The target is the DUF2141 domain-containing protein from Portibacter.

Target sequence: MTYIIYLAIQLILNNPTALAQEAYVNDKSNIVVHVTNIENMEGEILVGIYDSKKTFRKIKKVFKYAIQPVENGQEVIVIEDVPSGQYAIALFQDVNGNRKFDTNFMGVPKEPFGFSTNYVVKRRAPKFNEVLFEHGGNQDTEMTIDMQEW

Starting minibinder sequence: KIKFRGYFYYGFVSRGEVREKFLRFYKGLEDAGISPEDHFRSEGYSDEEIAILLRRMRALARDLLRHIGEEEEDDEIEFSDEEARELLEDLLA

Co-folded model of the target and the binder:
Amino acid sequence: MTYIIYLAIQLILNNPTALAQEAYVNDKSNIVVHVTNIENMEGEILVGIYDSKKTFRKIKKVFKYAIQPVENGQEVIVIEDVPSGQYAIALFQDVNGNRKFDTNFMGVPKEPFGFSTNYVVKRRAPKFNEVLFEHGGNQDTEMTIDMQEW
Amino acid sequence: KIKFRGYFYYGFVSRGEVREKFLRFYKGLEDAGISPEDHFRSEGYSDEEIAILLRRMRALARDLLRHIGEEEEDDEIEFSDEEARELLEDLLA
Repeated sequence: MTYIIYLAIQLILNNPTALAQEAYVNDKSNIVVHVTNIENMEGEILVGIYDSKKTFRKIKKVFKYAIQPVENGQEVIVIEDVPSGQYAIALFQDVNGNRKFDTNFMGVPKEPFGFSTNYVVKRRAPKFNEVLFEHGGNQDTEMTIDMQEW
Repeated sequence: KIKFRGYFYYGFVSRGEVREKFLRFYKGLEDAGISPEDHFRSEGYSDEEIAILLRRMRALARDLLRHIGEEEEDDEIEFSDEEARELLEDLLA
């Protein structure tokens, strides 16, 4: 045991407010997504958590993600240790295993999809701010997203 | 079976990505001297289905034309804005 460990303990003891603030601002909790209305039992559900407008719609710039094999008509997908903040969720069922969201030449989705707040798509994909939600980080955020086909 | 809603810009695809895929499709047909109608007929679509497909293609072309230059910074654009405008206007003529 060295002087460095002793010094670190003394710094902690002399700054109790800093410890309280660190614990408070480091709250992380899970985002729990109940995916329903899964009609095809093939492939995997890919769930992406996005933290900005510029990264929304870009799989390679996803903030956090989870992948869940489909086993029945409902899946529970947990994205762990998400800091407090504002996020959007975009998810799809990767039926053919290519890890891409497939469309035809006109941009029509070939795979089922869903968005946070259970947003119902009508004419166009939602903008980031249209599916944005708050995550407190001190309790799990829980939502249901119904799979949609275009 | 063809779904006949509008076109879709989902969280994993952008208008720029749709533009480029659409233009590659149309340019390919134009270079081969094949009309979209004849292409769809060769794919086995009925006359009614072809009419719907052509209407959707024209609607998409109008939307893409209105938004030329508004592609996202990291979109992989192969057709210049001038080329895109020319192809889209040709399709709509």

All structures and binding outcomes described here were predicted by computation, not measured.

## Trial 1

Swapping binder Phe12 to Ile and Leu60 to Val lowered predicted affinity, so the starting design was kept. Phe12, in a loop, had nestled among target Ile59, Ala90, Leu91, Phe92 and Phe101, while Leu60, in the third helix, rested against target Met106. The variant could not be placed reliably. Smaller side chains may fill these hydrophobic sites less well, though neither swap was tested alone.

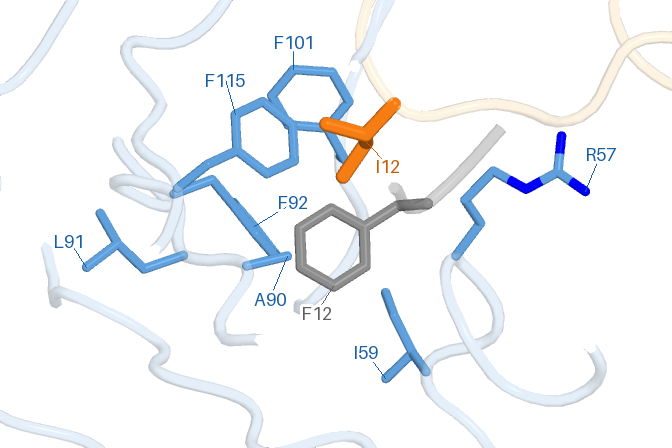
Phe12 to Ile, overlaid on the earlier pose, with the old side chain gray, the new one orange, and target residues including Ile59, Phe92 and Phe101 blue. These views use one predicted model apiece and draw its polar contacts as dashes; the text goes by what most predictions agree on, which may be fewer bonds.

## Trial 2

With binder Gly11 swapped to Leu, predicted affinity was much higher, and the swap was carried forward. Glycine had only grazed target Arg57, Lys58 and Ala125. Leucine lay against target Phe101, Pro109, Phe113 and Ala125, and its backbone hydrogen-bonded to Arg57. The gain probably came from covering a nonpolar patch that glycine, having no side chain, could not reach.

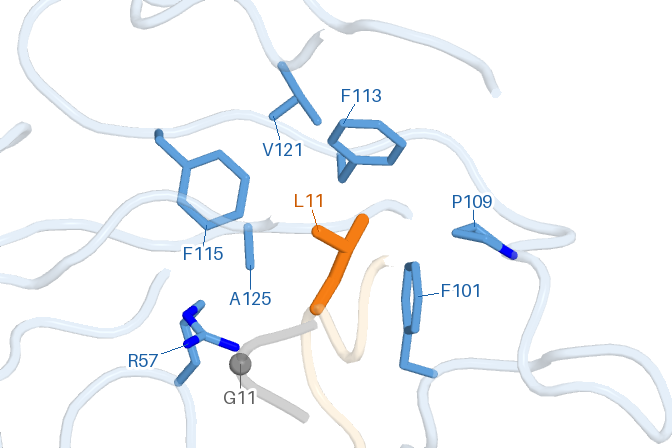
Gly11 to Leu near target Arg57, Phe101, Pro109 and Phe113, with the old binder overlaid on the new pose.

## Trial 3

The swap of Val18 to Leu, in the binder's first helix, was strongly disfavored by the calculation and was dropped. Valine had sat against target Gly107, and the leucine variant had no dependable pose. A contact with glycine is a close approach to the backbone, which may leave little room for a longer side chain.

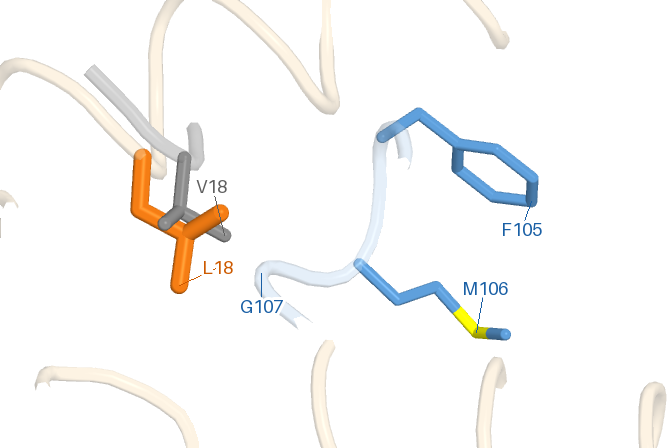
Val18 to Leu beside target Phe105, Met106 and Gly107.

## Trial 4

Together, binder Phe8 to Gly and Leu60 to Lys were computed to be favorable, and both entered the best design so far. Phe8 had lacked steady target contact since Leu11 took over several of its partners. Gly8 formed a backbone-to-backbone hydrogen bond with target Ala125, perhaps helped by glycine's flexibility. Lys60, whose long carbon chain ends in an amine, kept the contact with target Met106 and added a hydrogen bond to its backbone.

Elsewhere, binder Arg5 and Leu11 reached target Trp150, while binder Met57 lost touch with Met106. Either swap, or both, could account for the gain.

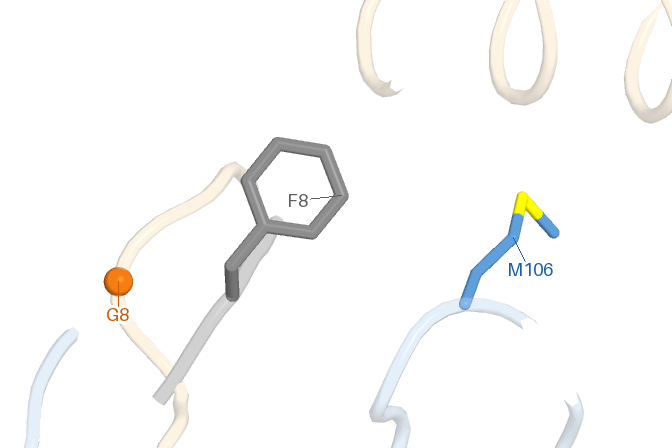
Phe8 to Gly, shown with target Met106.

## Trial 5

Binder Tyr10 to Asp with Arg56 to Tyr greatly underperformed in silico, and neither was kept. Position 10 retained its backbone hydrogen bond to target Arg57, and position 56 still leaned on target Met106. Binder Phe12 gained contact with target Phe113, while binder Val13 parted from target Thr103. These small changes do not explain so large a loss.

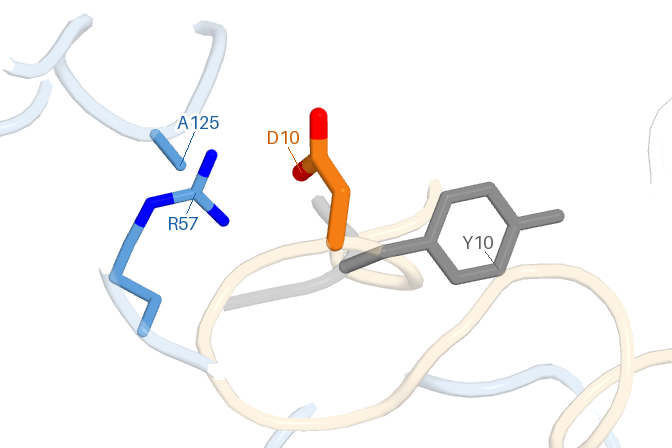
Tyr10 to Asp near target Arg57 and Ala125.

## Trial 6

Predicted affinity was much lower after the binder swaps Tyr7 to Phe and Val13 to Phe, which were set aside. Tyr7 had only brushed target Arg123, whereas Val13 had rested on target Thr103. The variant's placement was uncertain. A ring at position 13 might crowd the loop, but the loss of the Tyr7 hydroxyl cannot be ruled out as a cause.

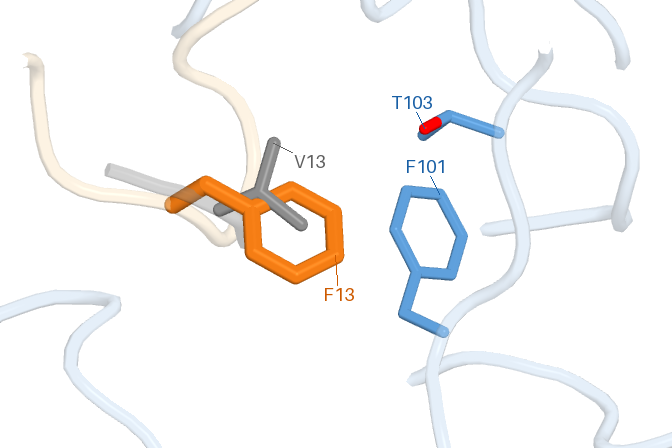
Val13 to Phe beside target Phe101 and Thr103.

## Trial 7

The calculation strongly disfavored binder Tyr7 to His with Tyr10 to Glu, leaving the best design so far unchanged. Tyr7 had made little contact, and Tyr10 had bonded to target Arg57 through its backbone. No reliable pose emerged. Together with trial 5, this hints that an acidic residue suits position 10 poorly, although both trials included another swap.

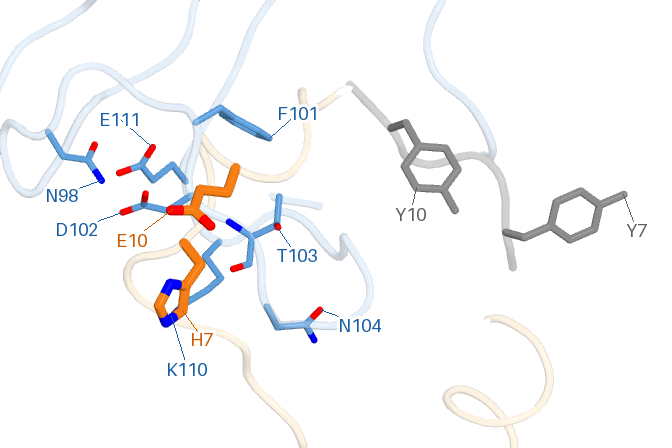
Tyr10 to Glu and Tyr7 to His, overlaid on the earlier pose, with target Phe101, Asp102, Lys110 and Glu111.

## Trial 8

Swapping binder Tyr10 to Phe and Phe12 to Arg was computed to be highly unfavorable, and the pair was discarded. The model could not settle on a complex. Position 10 gave up only a hydroxyl, so the likelier cause is the charge at position 12, which would be costly to bury among target Ile59, Phe92 and Phe101.

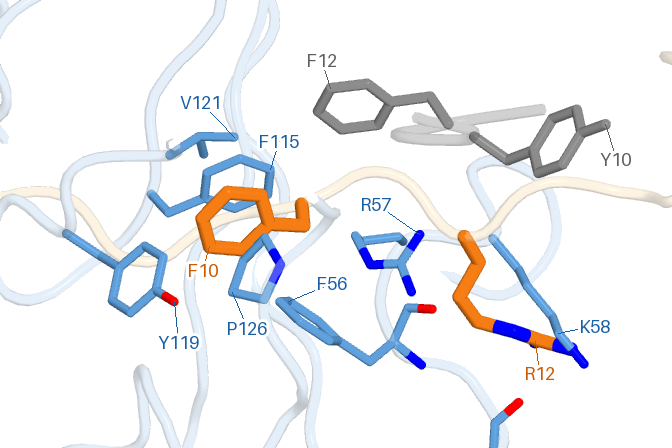
Phe12 to Arg and Tyr10 to Phe, overlaid on the earlier pose, with target Phe56, Arg57, Lys58 and Phe115.

## Trial 9

Binder Phe22 to His and Arg56 to Trp gave far lower predicted affinity and were not retained. Phe22 had pressed against target Phe105 and Met106, with Arg56 also touching Met106. The new contacts could not be established. Histidine may be too polar for this greasy target loop, or tryptophan too bulky beside it.

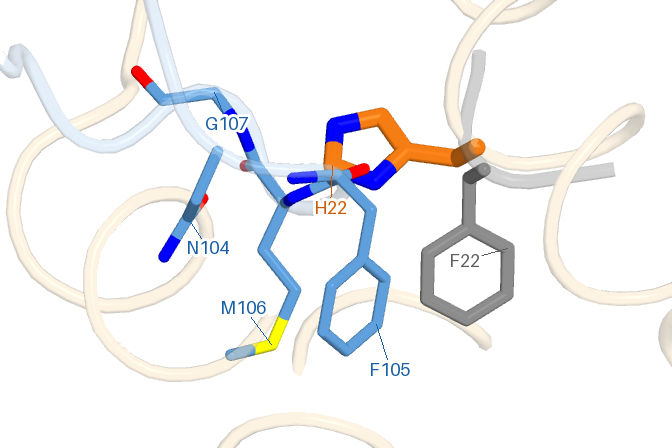
Phe22 to His, overlaid on the earlier pose, near target Phe105 and Met106.

## Trial 10

A binder carrying Phe12 to Val and Phe22 to Met underperformed by a wide margin in silico and went no further. It had no trustworthy pose. The swaps removed aromatic rings from both the patch around target Phe92 and the loop bearing target Phe105, plausibly leaving less nonpolar surface buried at each.

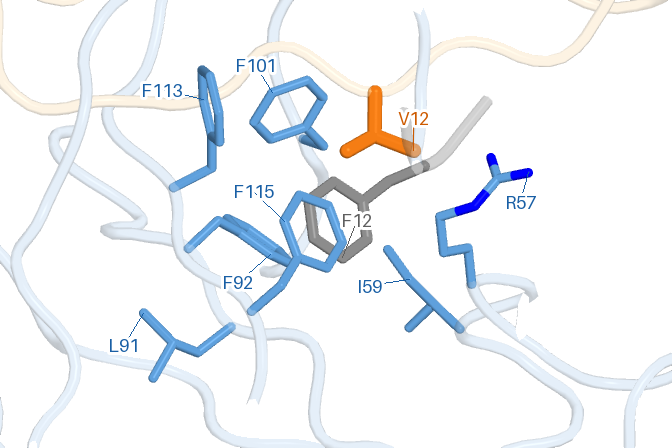
Phe12 to Val, overlaid on the earlier pose, among target Ile59, Leu91, Phe92 and Phe101.

## Trial 11

Pairing binder Lys21 to Glu with Phe22 to Met was heavily disfavored by the calculation, so both were dropped. Lys21 had hydrogen-bonded to the backbone and side chain of target Thr103 and, like Phe22, lain against target Phe105. The variant could not be positioned with confidence. Glutamate cannot donate hydrogen bonds as lysine does, which may have compounded the loss of the Phe22 ring.

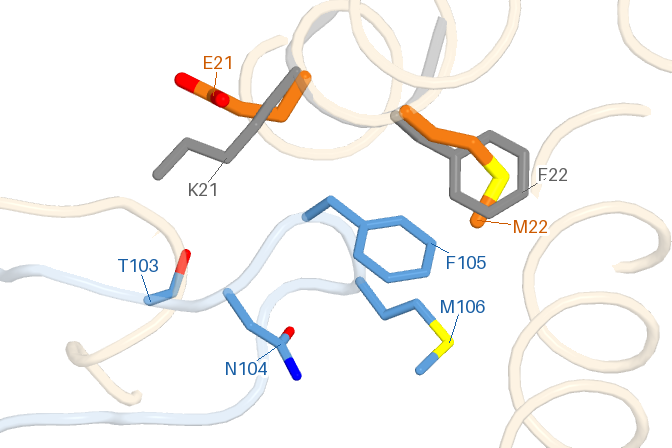
Lys21 to Glu and Phe22 to Met, overlaid on the earlier pose, beside target Thr103, Phe105 and Met106.

## Trial 12

On its own, binder Phe12 to Tyr made predicted affinity much lower, and phenylalanine stayed. Adding just a hydroxyl left the complex without a reliable arrangement. The site lined by target Ile59, Ala90, Leu91 and Phe92 probably offers that group neither room nor a hydrogen-bond partner.

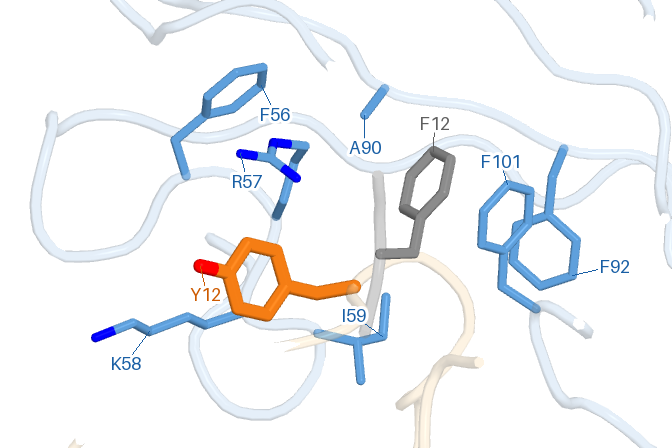
Phe12 to Tyr among target Ile59, Ala90, Phe92 and Phe101.

## Trial 13

The binder swaps Leu11 to Asn and Val18 to Ile were computed to be very unfavorable and were not adopted. Ile18 still met target Gly107, but Asn11 merely skimmed target Arg57 and Ala125, giving up leucine's hydrophobic contacts. The pose shifted, breaking binder Tyr10's hydrogen bond to Arg57 and separating binder Phe12 from target Ile59 and Leu91. A new salt bridge from binder Glu76 to target Lys60 apparently could not compensate.

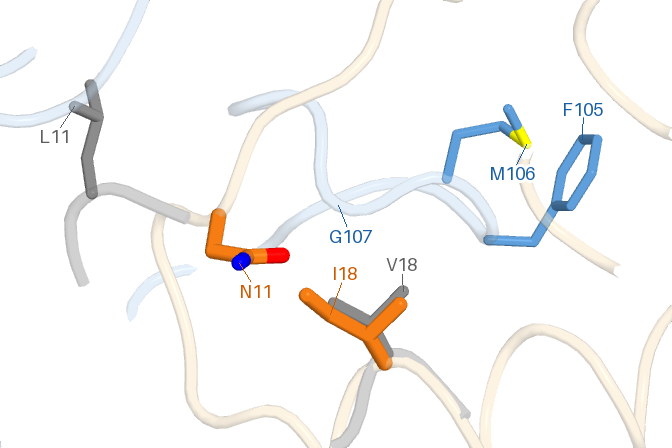
Leu11 to Asn and Val18 to Ile, with target Phe105, Met106 and Gly107 and the old binder overlaid on the new pose.

## Trial 14

Binder Leu11 to Tyr sharply underperformed the best design so far in silico, so leucine remained. Tyrosine kept most of the hydrophobic contacts and reached target Val121 and Arg124, but lost target Trp150 and the backbone hydrogen bond to Arg57. Binder Val13 also left target Thr103. The larger side chain may have nudged the loop out of position, showing why a longer reach need not help.

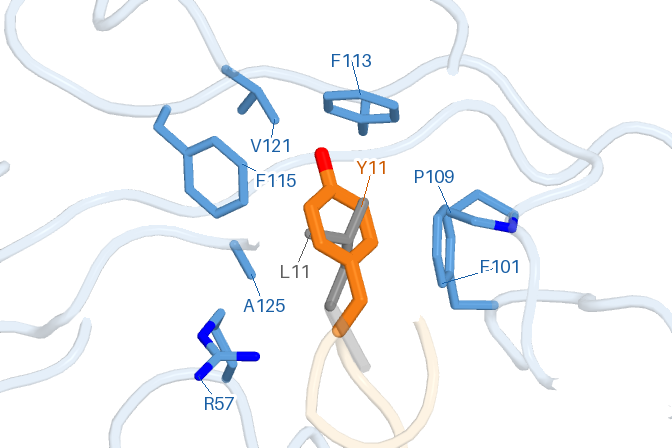
Leu11 to Tyr near target Arg57, Phe101, Phe113 and Val121.

## Trial 15

Predicted affinity was higher with binder Phe4 to Tyr and Arg56 to Gln, and both were carried forward. Position 4 had no lasting target contact before or after, and Gln56 touched target Met106 as arginine had. Binder Leu11 lost contact with target Phe115 and Trp150. The contacts do not explain the gain, and neither swap can be credited alone.

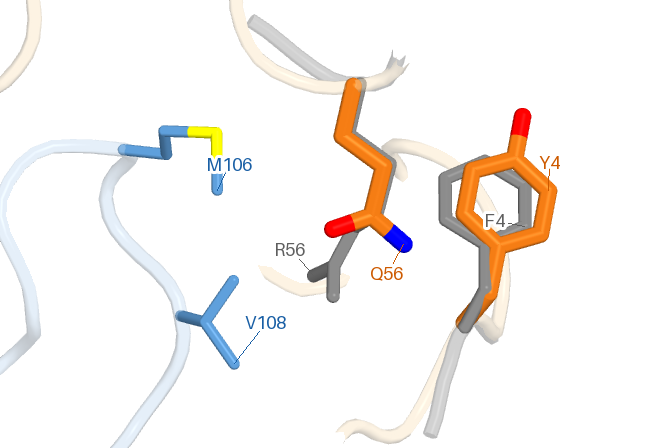
Arg56 to Gln and Phe4 to Tyr, shown with target Met106 and Val108.

## Trial 16

Binder Phe12 to Ile with Met57 to Phe was strongly disfavored by the calculation and was set aside. Phe12 had occupied its hydrophobic site, and Met57 had touched target Phe105. As in trial 1, a variant containing Ile12 lacked a dependable pose. This again suggests that the site prefers a flat ring, though extra bulk at position 57 may have contributed.

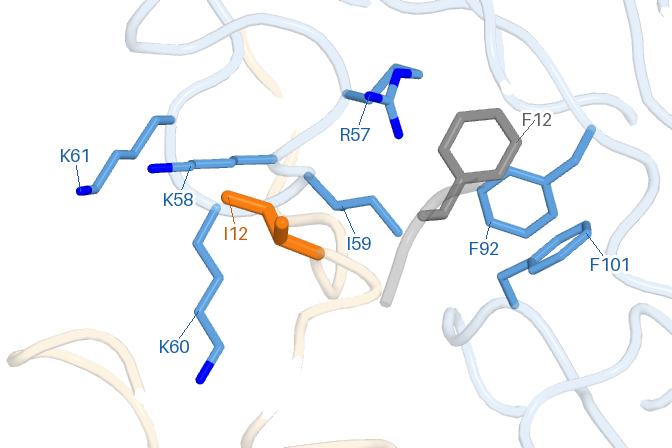
Phe12 to Ile, overlaid on the earlier pose, near target Arg57, Ile59, Phe92 and Phe101.

## Trial 17

Swapping binder Tyr9 to Trp and Leu11 to Phe gave lower predicted affinity, and neither was kept. Tyr9 had hydrogen-bonded to the backbone of target Met106 and lain along Gly107, Val108, Pro109 and Trp150. In a shifted pose, Trp9 only grazed target Arg124 and Ala125, and binder Gly8 lost its bond to Ala125. Phe11 kept the backbone bond to target Arg57 and spread farther than leucine, but the losses seem to have outweighed any benefit.

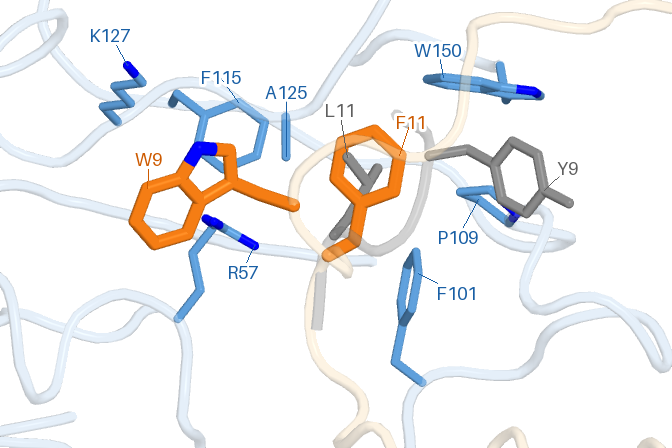
Leu11 to Phe and Tyr9 to Trp, with target Arg57, Phe101, Pro109, Ala125 and Trp150.

## The resulting design

The best design overall came from trial 15 and far outperformed the start in silico. It carried Phe4 to Tyr, Phe8 to Gly, Gly11 to Leu, Arg56 to Gln and Leu60 to Lys.

Final sequence: KIKYRGYGYYLFVSRGEVREKFLRFYKGLEDAGISPEDHFRSEGYSDEEIAILLRQMRAKARDLLRHIGEEEEDDEIEFSDEEARELLEDLLA

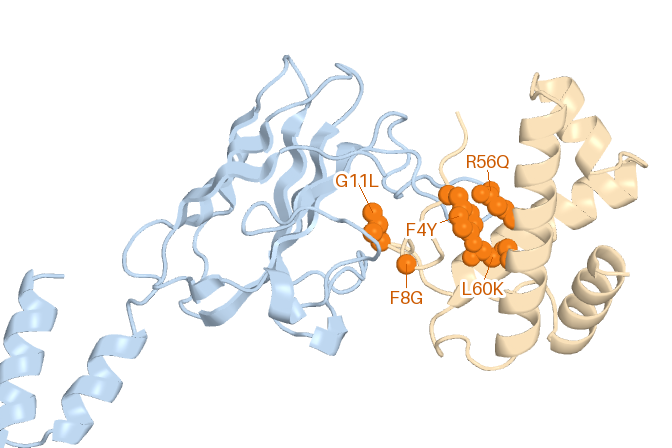
The final complex, with the target pale blue, the binder pale orange, and side chains that differ from the start as orange spheres.

Against this target, the predictions favor a binder loop with closely fitted hydrophobic side chains: Phe12 in the site around target Ile59 and Phe92, and Leu11 against target Phe101, Pro109 and Phe113. In the favored design, that loop also made hydrogen bonds through the Tyr9 side chain and the backbone at positions 8, 10 and 11.

Around the target loop from Thr103 to Gly107, the predictions favor a compact Val18, hydrogen-bond donors at Lys21 and Lys60, and a nonpolar surface that includes Phe22. Binder Phe25 and Phe40 also met target Phe105, and binder Glu72 and Asp74 formed salt bridges with target Lys58 and Lys61, but those binder positions were never varied.

The calculations argue most directly against tyrosine at binder position 11 or 12 and leucine at 18. Less certainly, because the swaps came in pairs, they disfavor smaller or charged residues at 12, asparagine at 11, acids at 10 or 21, bulkier side chains at 9 or 13, and replacing the phenylalanine at 22.